Mutating a minibinder against a Pseudomonas HPt domain-containing protein

The target is an HPt domain-containing protein from Pseudomonas, and the sequence shown may be just one domain of it. The binder is an 86-residue minibinder. All structures and binding outcomes here are computed from modelled complexes, not measured.

Target sequence: MIDRMTHIIDELQALTGGDITLTRRLLEEVLRNCALDCENLLAIAPDDHPGMLDIAHRINGAARIVQARAVYEACQVLEASDPHDDLRPGRDALHLALVQLQTDLQRTLAKLDE

Starting design: MKKLKIEKRELAPDASPEIRELYDRFVEKAQQMLDRFQRRGVDPKITQAFKDKMQELADGLAADGPMYEDDARIILEVFEEALAND

A model of the two together, with the target as the first chain:
Amino acid sequence: MIDRMTHIIDELQALTGGDITLTRRLLEEVLRNCALDCENLLAIAPDDHPGMLDIAHRINGAARIVQARAVYEACQVLEASDPHDDLRPGRDALHLALVQLQTDLQRTLAKLDE
Amino acid sequence: MKKLKIEKRELAPDASPEIRELYDRFVEKAQQMLDRFQRRGVDPKITQAFKDKMQELADGLAADGPMYEDDARIILEVFEEALAND
């Protein structure tokens, strides 16, 4: 099993050329945007299918920075939804994945401070 | 050492003015970071990996702005801060 924190560090270092100061700054910014994604997701009306697909598409792209598989998978479920599907299970799964990612990013930030 | 360059692509015809502006800023600042890494003697393998990743993101932003917009804005914020303190 691949350690999620090691994976996050590896992905961020590729974006910063291995510069630890830039890596920390990028991690902080990703964490801030993850929190914003949580807020924005919860603001989408449960029956707003186009809005839900749009936000899932945007979050799916942002997951590339840290290659967050659980976020990616949850976004794919929402993006594959039919117009008549109940979107709440998919939204809740995505929100949970974002909360877990937020926790992983916080732990990764603490690890960089060791 | 060969100067690495991020190549600009044609943006999708329906790219919004906001995406077009973001793309130009992203390519500019990513190139400046790439140049900085080369000036500072960062390991060529690491520098090449950085260039390849930036090229991938730039190409994605050109082809599908909404999908890559948040990635680009997050990274750009960090690069602009770093370059402003240079």

The starting design sits mainly on its third helix, which runs from the target's His57, Arg58 and Ile65 across to its Glu29, Arg25 and Leu22. The binder's first two helices meet the target around Leu15, Thr16 and Gly17. Each candidate makes one mutation in the baseline, the best design so far, and a mutation is carried forward only if it improves the prediction.

Candidate 1 is M33N, in the binder's first helix, where Met33 only grazes target Leu22. Is the design a worse binder after M33N than the baseline is?

Prediction: Yes, it is expected to bind worse, so Met33 stays. Asn33 makes no lasting contact with the target. So faint a lost contact hardly explains the result; methionine may also support the binder's own helix better than asparagine does.

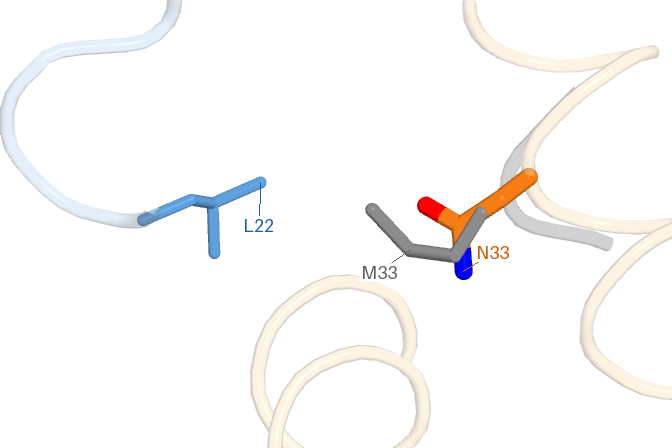
M33N beside target Leu22, with the old side chain gray, the new one orange and the target's residues blue. Dashes in these pictures mark polar contacts in a single prediction; the text goes by what most predictions agree on, which may be fewer bonds.

Candidate 2 is D64P, in a binder loop, where Asp64 hydrogen-bonds to target His57. Is complex formation favoured or disfavoured by D64P?

Prediction: Neither; modelled formation is essentially unaffected, and Asp64 stays. Pro64 has no steady partner, and binder Met67 and Glu77 lose their packing on target His57 and Glu29, respectively. The hydrogen bond appears dispensable.

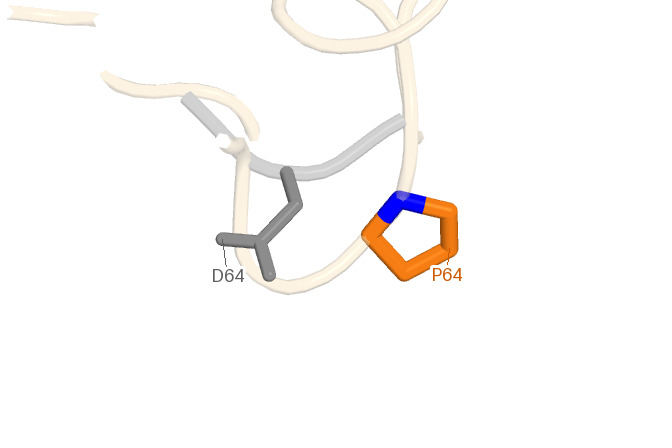
D64P, with the old binder laid onto the new pose and no target residue near enough to draw.

Candidate 3 is E77K, in the third helix, where binder Glu77 lies against target Glu29. Is E77K likely to make the binder stickier toward the target?

Prediction: Yes, it is predicted to be stickier, and E77K joins the baseline. Lys77 still lies against Glu29 and now forms a salt bridge with it, although it also comes near the target's positive Arg32. The gain may come from removing an acid next to an acid, from the new charge pair, or from both.

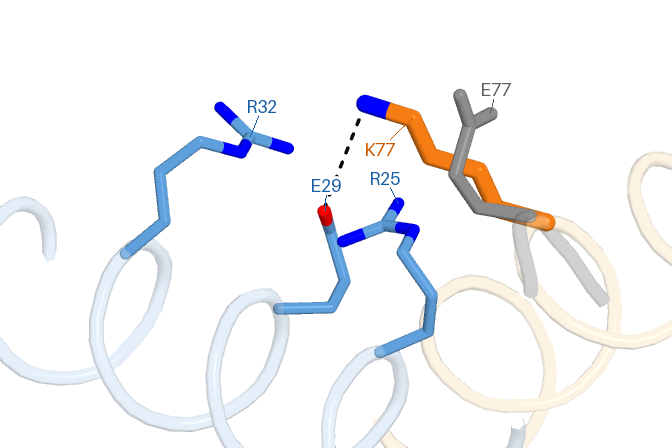
E77K with target Arg25, Glu29 and Arg32.

Candidate 4 is I75V, in the third helix, where binder Ile75 rests on target Ile65. Does I75V leave a worse binder than the baseline?

Prediction: No, it is computed to bind about the same, and Ile75 stays. The shorter valine only brushes target Leu26 and Ile65, which suggests that close packing at this position contributes little.

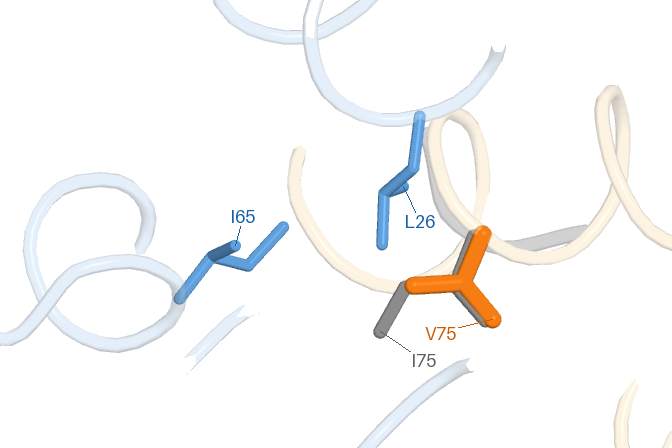
I75V with target Leu26 and Ile65.

Candidate 5 is D71M, also in the third helix. In the baseline, binder Asp71 touches target Gly61 and Ile65, hydrogen-bonds to the backbone of Ala62 and forms a salt bridge with Arg64. Is complex formation favoured or disfavoured by D71M?

Prediction: Strongly favoured in the model, and D71M joins E77K in the baseline. Met71 gives up the polar contacts and packs against target Ile65. Nearby, binder Asp64 settles against target His57, and binder Met67 against Asn60 and Gly61. The target's Gly61, Ala62 and Ile65 form a largely nonpolar patch. Stripping water from an aspartate to place it there probably costs more than its polar bonds repay, whereas methionine is easy to bury.

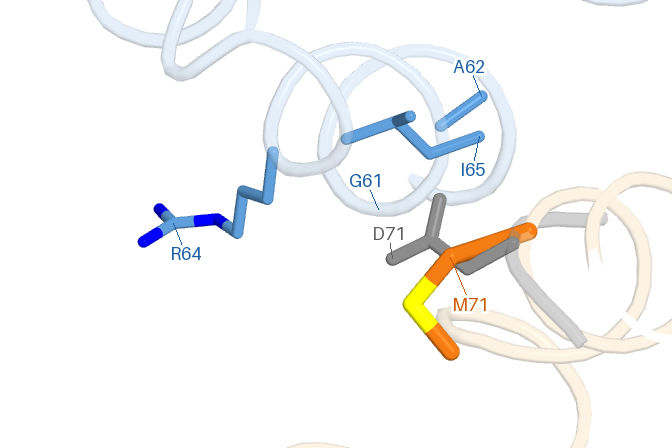
D71M with target Gly61, Ala62, Arg64 and Ile65.

Candidate 6 is F50R, in the second helix, where binder Phe50 leans on target Leu15. Is F50R likely to make the binder stickier?

Prediction: No, predicted binding is about unchanged, and Phe50 stays. Arg50 hydrogen-bonds to the backbone of target Gln13 and lies along Ala14 and Gly17. Among other shifts, binder Phe37 picks up target Leu15 and binder Lys53 pairs with target Glu11, while binder Ile46 leaves Gly17. One set of contacts seems to be traded for another of similar worth.

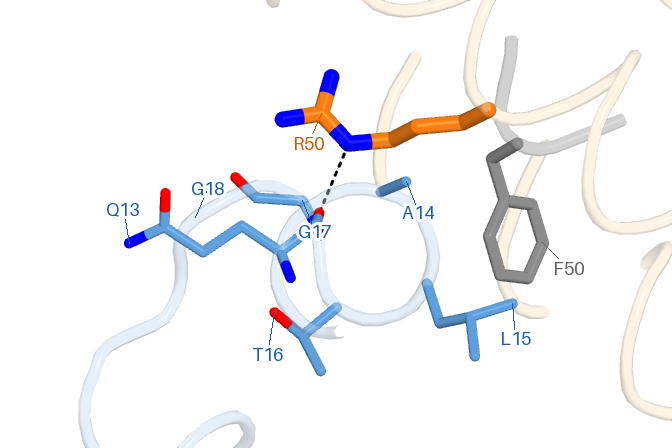
F50R with the target stretch from Gln13 to Gly18.

Candidate 7 is M71F, which puts an aromatic ring where binder Met71 meets target Ile65. Is the design a worse binder after M71F?

Prediction: No, it is expected to bind about the same, so Met71 stays. Phe71 spreads over target Leu15, Gly61, Arg64 and Ile65, yet the wider reach brings no clear gain. Nonpolar character probably matters more here than exact shape.

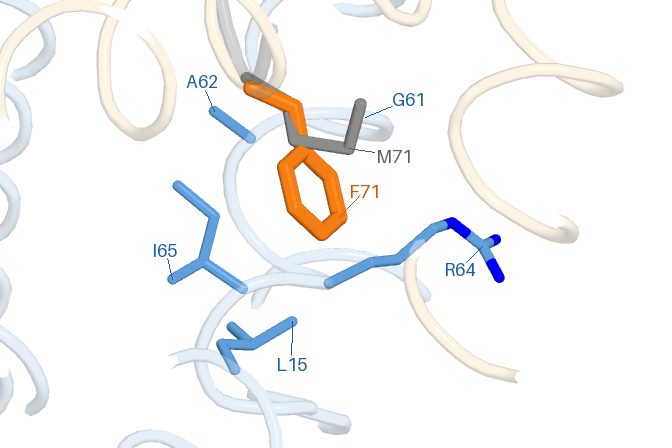
M71F with target Leu15, Gly61, Ala62, Arg64 and Ile65.

Candidate 8 is E81R, late in the third helix, where binder Glu81 forms a salt bridge with target Arg25. Does E81R favour or disfavour complex formation?

Prediction: Neither; computed formation is much the same, and Glu81 stays. Arg81 lies against Arg25 despite their shared positive charge. Water may screen these long side chains, making both the old attraction and the new repulsion weak.

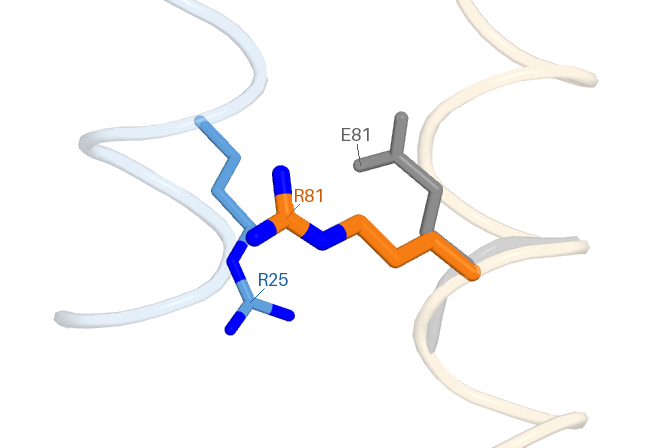
E81R with target Arg25.

Candidate 9 is M67R, early in the third helix, where binder Met67 lies across target His57, Asn60, Gly61 and Arg64. Is M67R likely to make the binder stickier?

Prediction: No, modelled binding is about unchanged, and Met67 stays. Arg67 still touches His57 and Gly61, hydrogen-bonds to Asn60 and forms a salt bridge with target Glu79. It also sits near the positive Arg64, and binder Glu69 loses its bridge to target Arg58, so gains and losses may cancel.

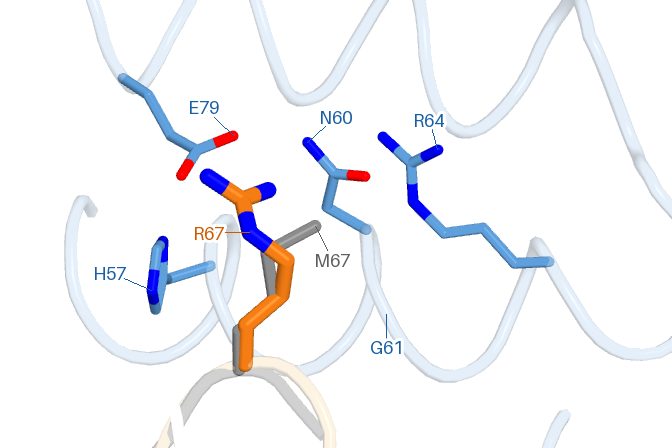
M67R with target His57, Asn60, Gly61, Arg64 and Glu79.

Candidate 10 is K53L, in the second helix, where binder Lys53 touches target Leu15. Does K53L leave a worse binder than the baseline?

Prediction: No, it is predicted to bind about the same, and Lys53 stays. Leu53 touches target Ala14 as well as Leu15. The hydrocarbon stem of lysine may already supply most of the useful packing here.

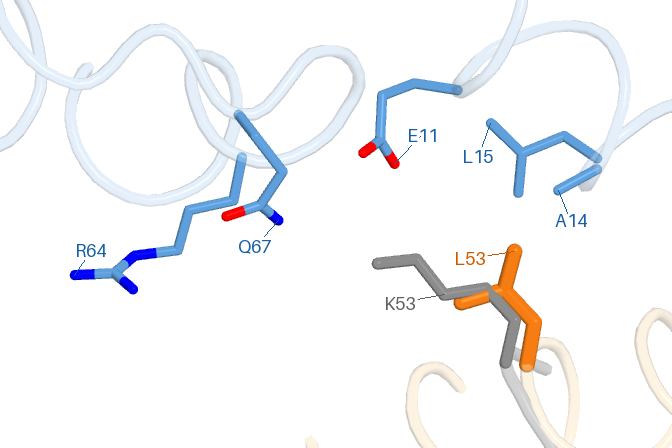
K53L with target Glu11, Ala14, Leu15, Arg64 and Gln67.

Candidate 11 is V78W, in the third helix, where binder Val78 sits among target Arg25, Leu26 and Glu29. Is complex formation favoured or disfavoured by V78W?

Prediction: Strongly disfavoured in the model, so Val78 stays. Trp78 contacts target Thr16, Leu22 and Leu26 and hydrogen-bonds to the backbone of Leu22. Binder Lys53 and Leu57 gain contacts, but binder Ile74 comes away from target Ile65. The ring is probably too bulky for the space valine fills and disturbs the seating of the helix, a cost the new contacts do not appear to cover.

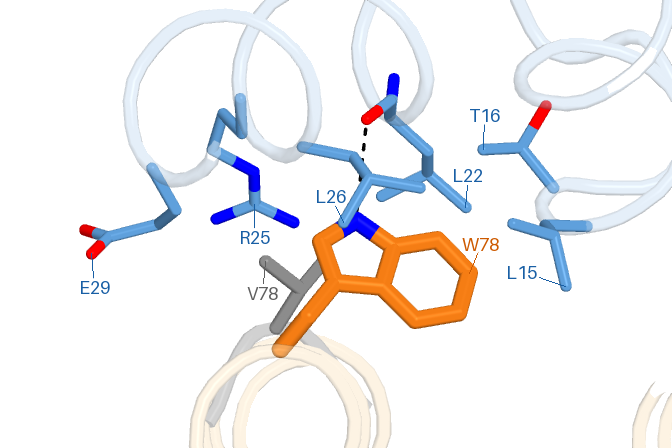
V78W with target Leu15, Thr16, Leu22, Arg25, Leu26 and Glu29.

Candidate 12 is I74L, midway along the third helix, where binder Ile74 meets target Glu29, Asn33 and Ile65. Is I74L likely to make the binder stickier?

Prediction: No, binding is expected to be about unchanged, and Ile74 stays. Leu74 meets the same target residues. With size and nonpolar character preserved, the branching of the side chain seems unimportant.

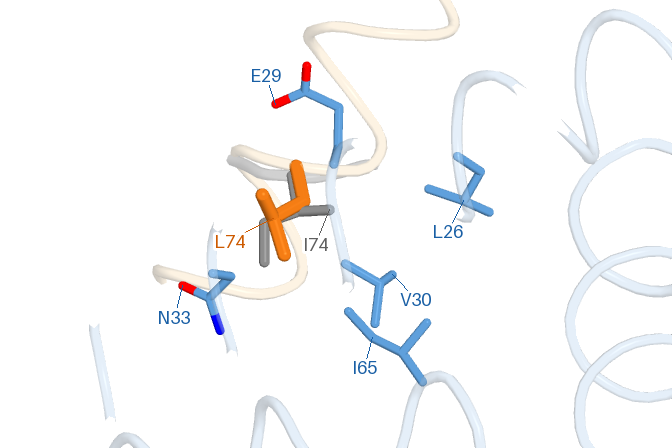
I74L with target Leu26, Glu29, Val30, Asn33 and Ile65.

Candidate 13 is M67Q, which places a polar side chain of similar length where binder Met67 covers target His57, Asn60, Gly61 and Arg64. Is the design a worse binder after M67Q?

Prediction: No, computed binding is about the same, and Met67 stays. Binder Gln67 keeps only the contact with His57, and binder Glu69 again loses its bridge to target Arg58. Together with M67R, this suggests that neither methionine's broad packing nor that bridge is essential.

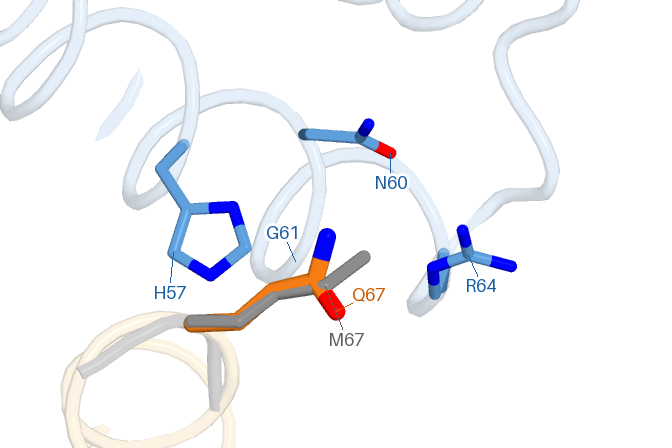
M67Q with target His57, Asn60, Gly61 and Arg64.

Candidate 14 is A82V, near the end of the third helix, where binder Ala82 touches target Leu22. Does A82V favour or disfavour complex formation?

Prediction: Neither; modelled formation is essentially unaffected, and Ala82 stays. Val82 touches the same leucine. There is apparently room for a slightly larger side chain, but it finds no new partner.

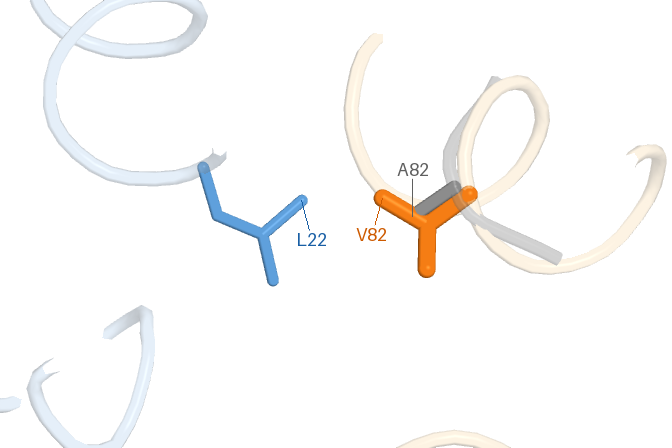
A82V with target Leu22.

Candidate 15 is K77A. In the baseline, binder Lys77 rests on target Glu29 and forms a salt bridge with it, close to the target's positive Arg25 and Arg32. Is K77A likely to make the binder stickier?

Prediction: No, predicted binding is about unchanged, and Lys77 stays. Ala77 has no stable contact with the target, losing attraction and repulsion alike. Since alanine does about as well as lysine, the earlier gain from E77K probably owes more to removing glutamate than to adding a salt bridge.

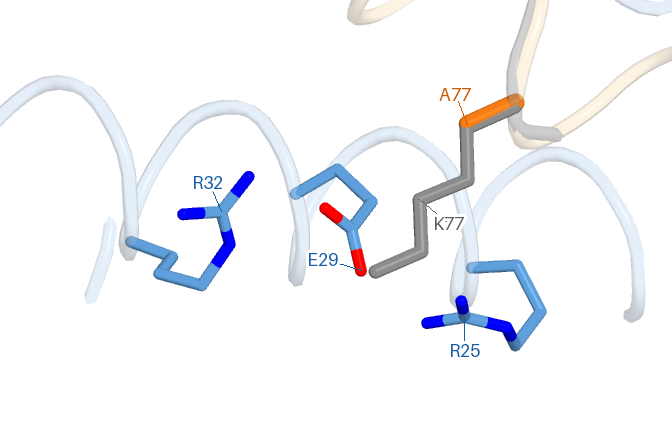
K77A with target Arg25, Glu29 and Arg32.

Candidate 16 is I46Q, in the second helix, where binder Ile46 lies over target Gly17. Does I46Q leave a worse binder than the baseline?

Prediction: No, it is expected to bind about the same, and Ile46 stays. Gln46 only skims target Gly17 and Gly18, so packing from this position onto the target's loop seems to add little.

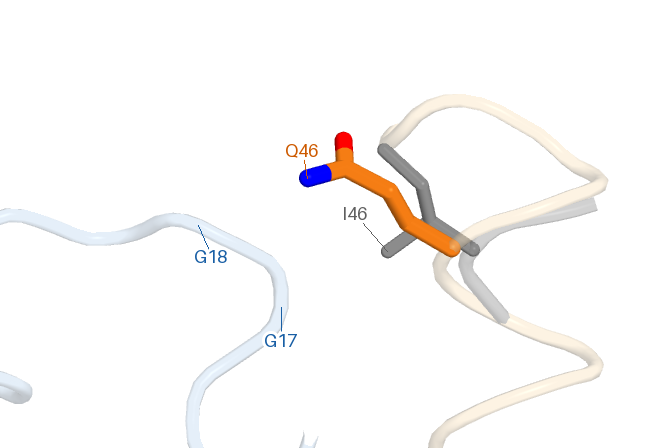
I46Q with target Gly17 and Gly18.

The best design overall carries E77K and D71M. It is predicted to bind far better than the starting design, and its interface is modelled with confidence.

Final design: MKKLKIEKRELAPDASPEIRELYDRFVEKAQQMLDRFQRRGVDPKITQAFKDKMQELADGLAADGPMYEDMARIILKVFEEALAND

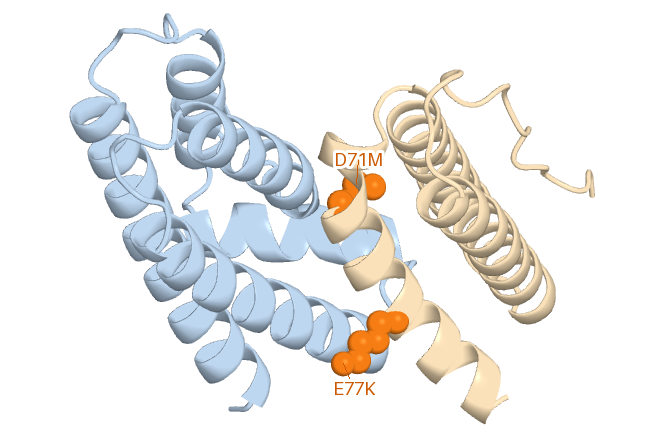
The whole final complex, with the target pale blue, the binder pale orange and the binder's changed side chains, Met71 and Lys77, as orange spheres.

The predictions favour a binder whose third helix carries the interface, with positions 71, 77 and 78 mattering most. Binder position 71 wants a sizeable nonpolar side chain against target Ile65, and methionine and phenylalanine serve about equally. Position 77, facing target Glu29, does as well with alanine as with lysine. Position 78 suits a compact side chain such as valine against target Leu26, while nearby position 74 accepts isoleucine or leucine. In the first helix, methionine is preferred to asparagine at 33.

Binder positions 46, 50, 53, 64, 67, 75, 81 and 82 tolerate the single mutations tried, and extra contacts alone are a poor guide to predicted gain. The predictions favour avoiding an acid at 71 on the target's nonpolar patch, an acid at 77 opposite its Glu29, and a ring as bulky as tryptophan at 78.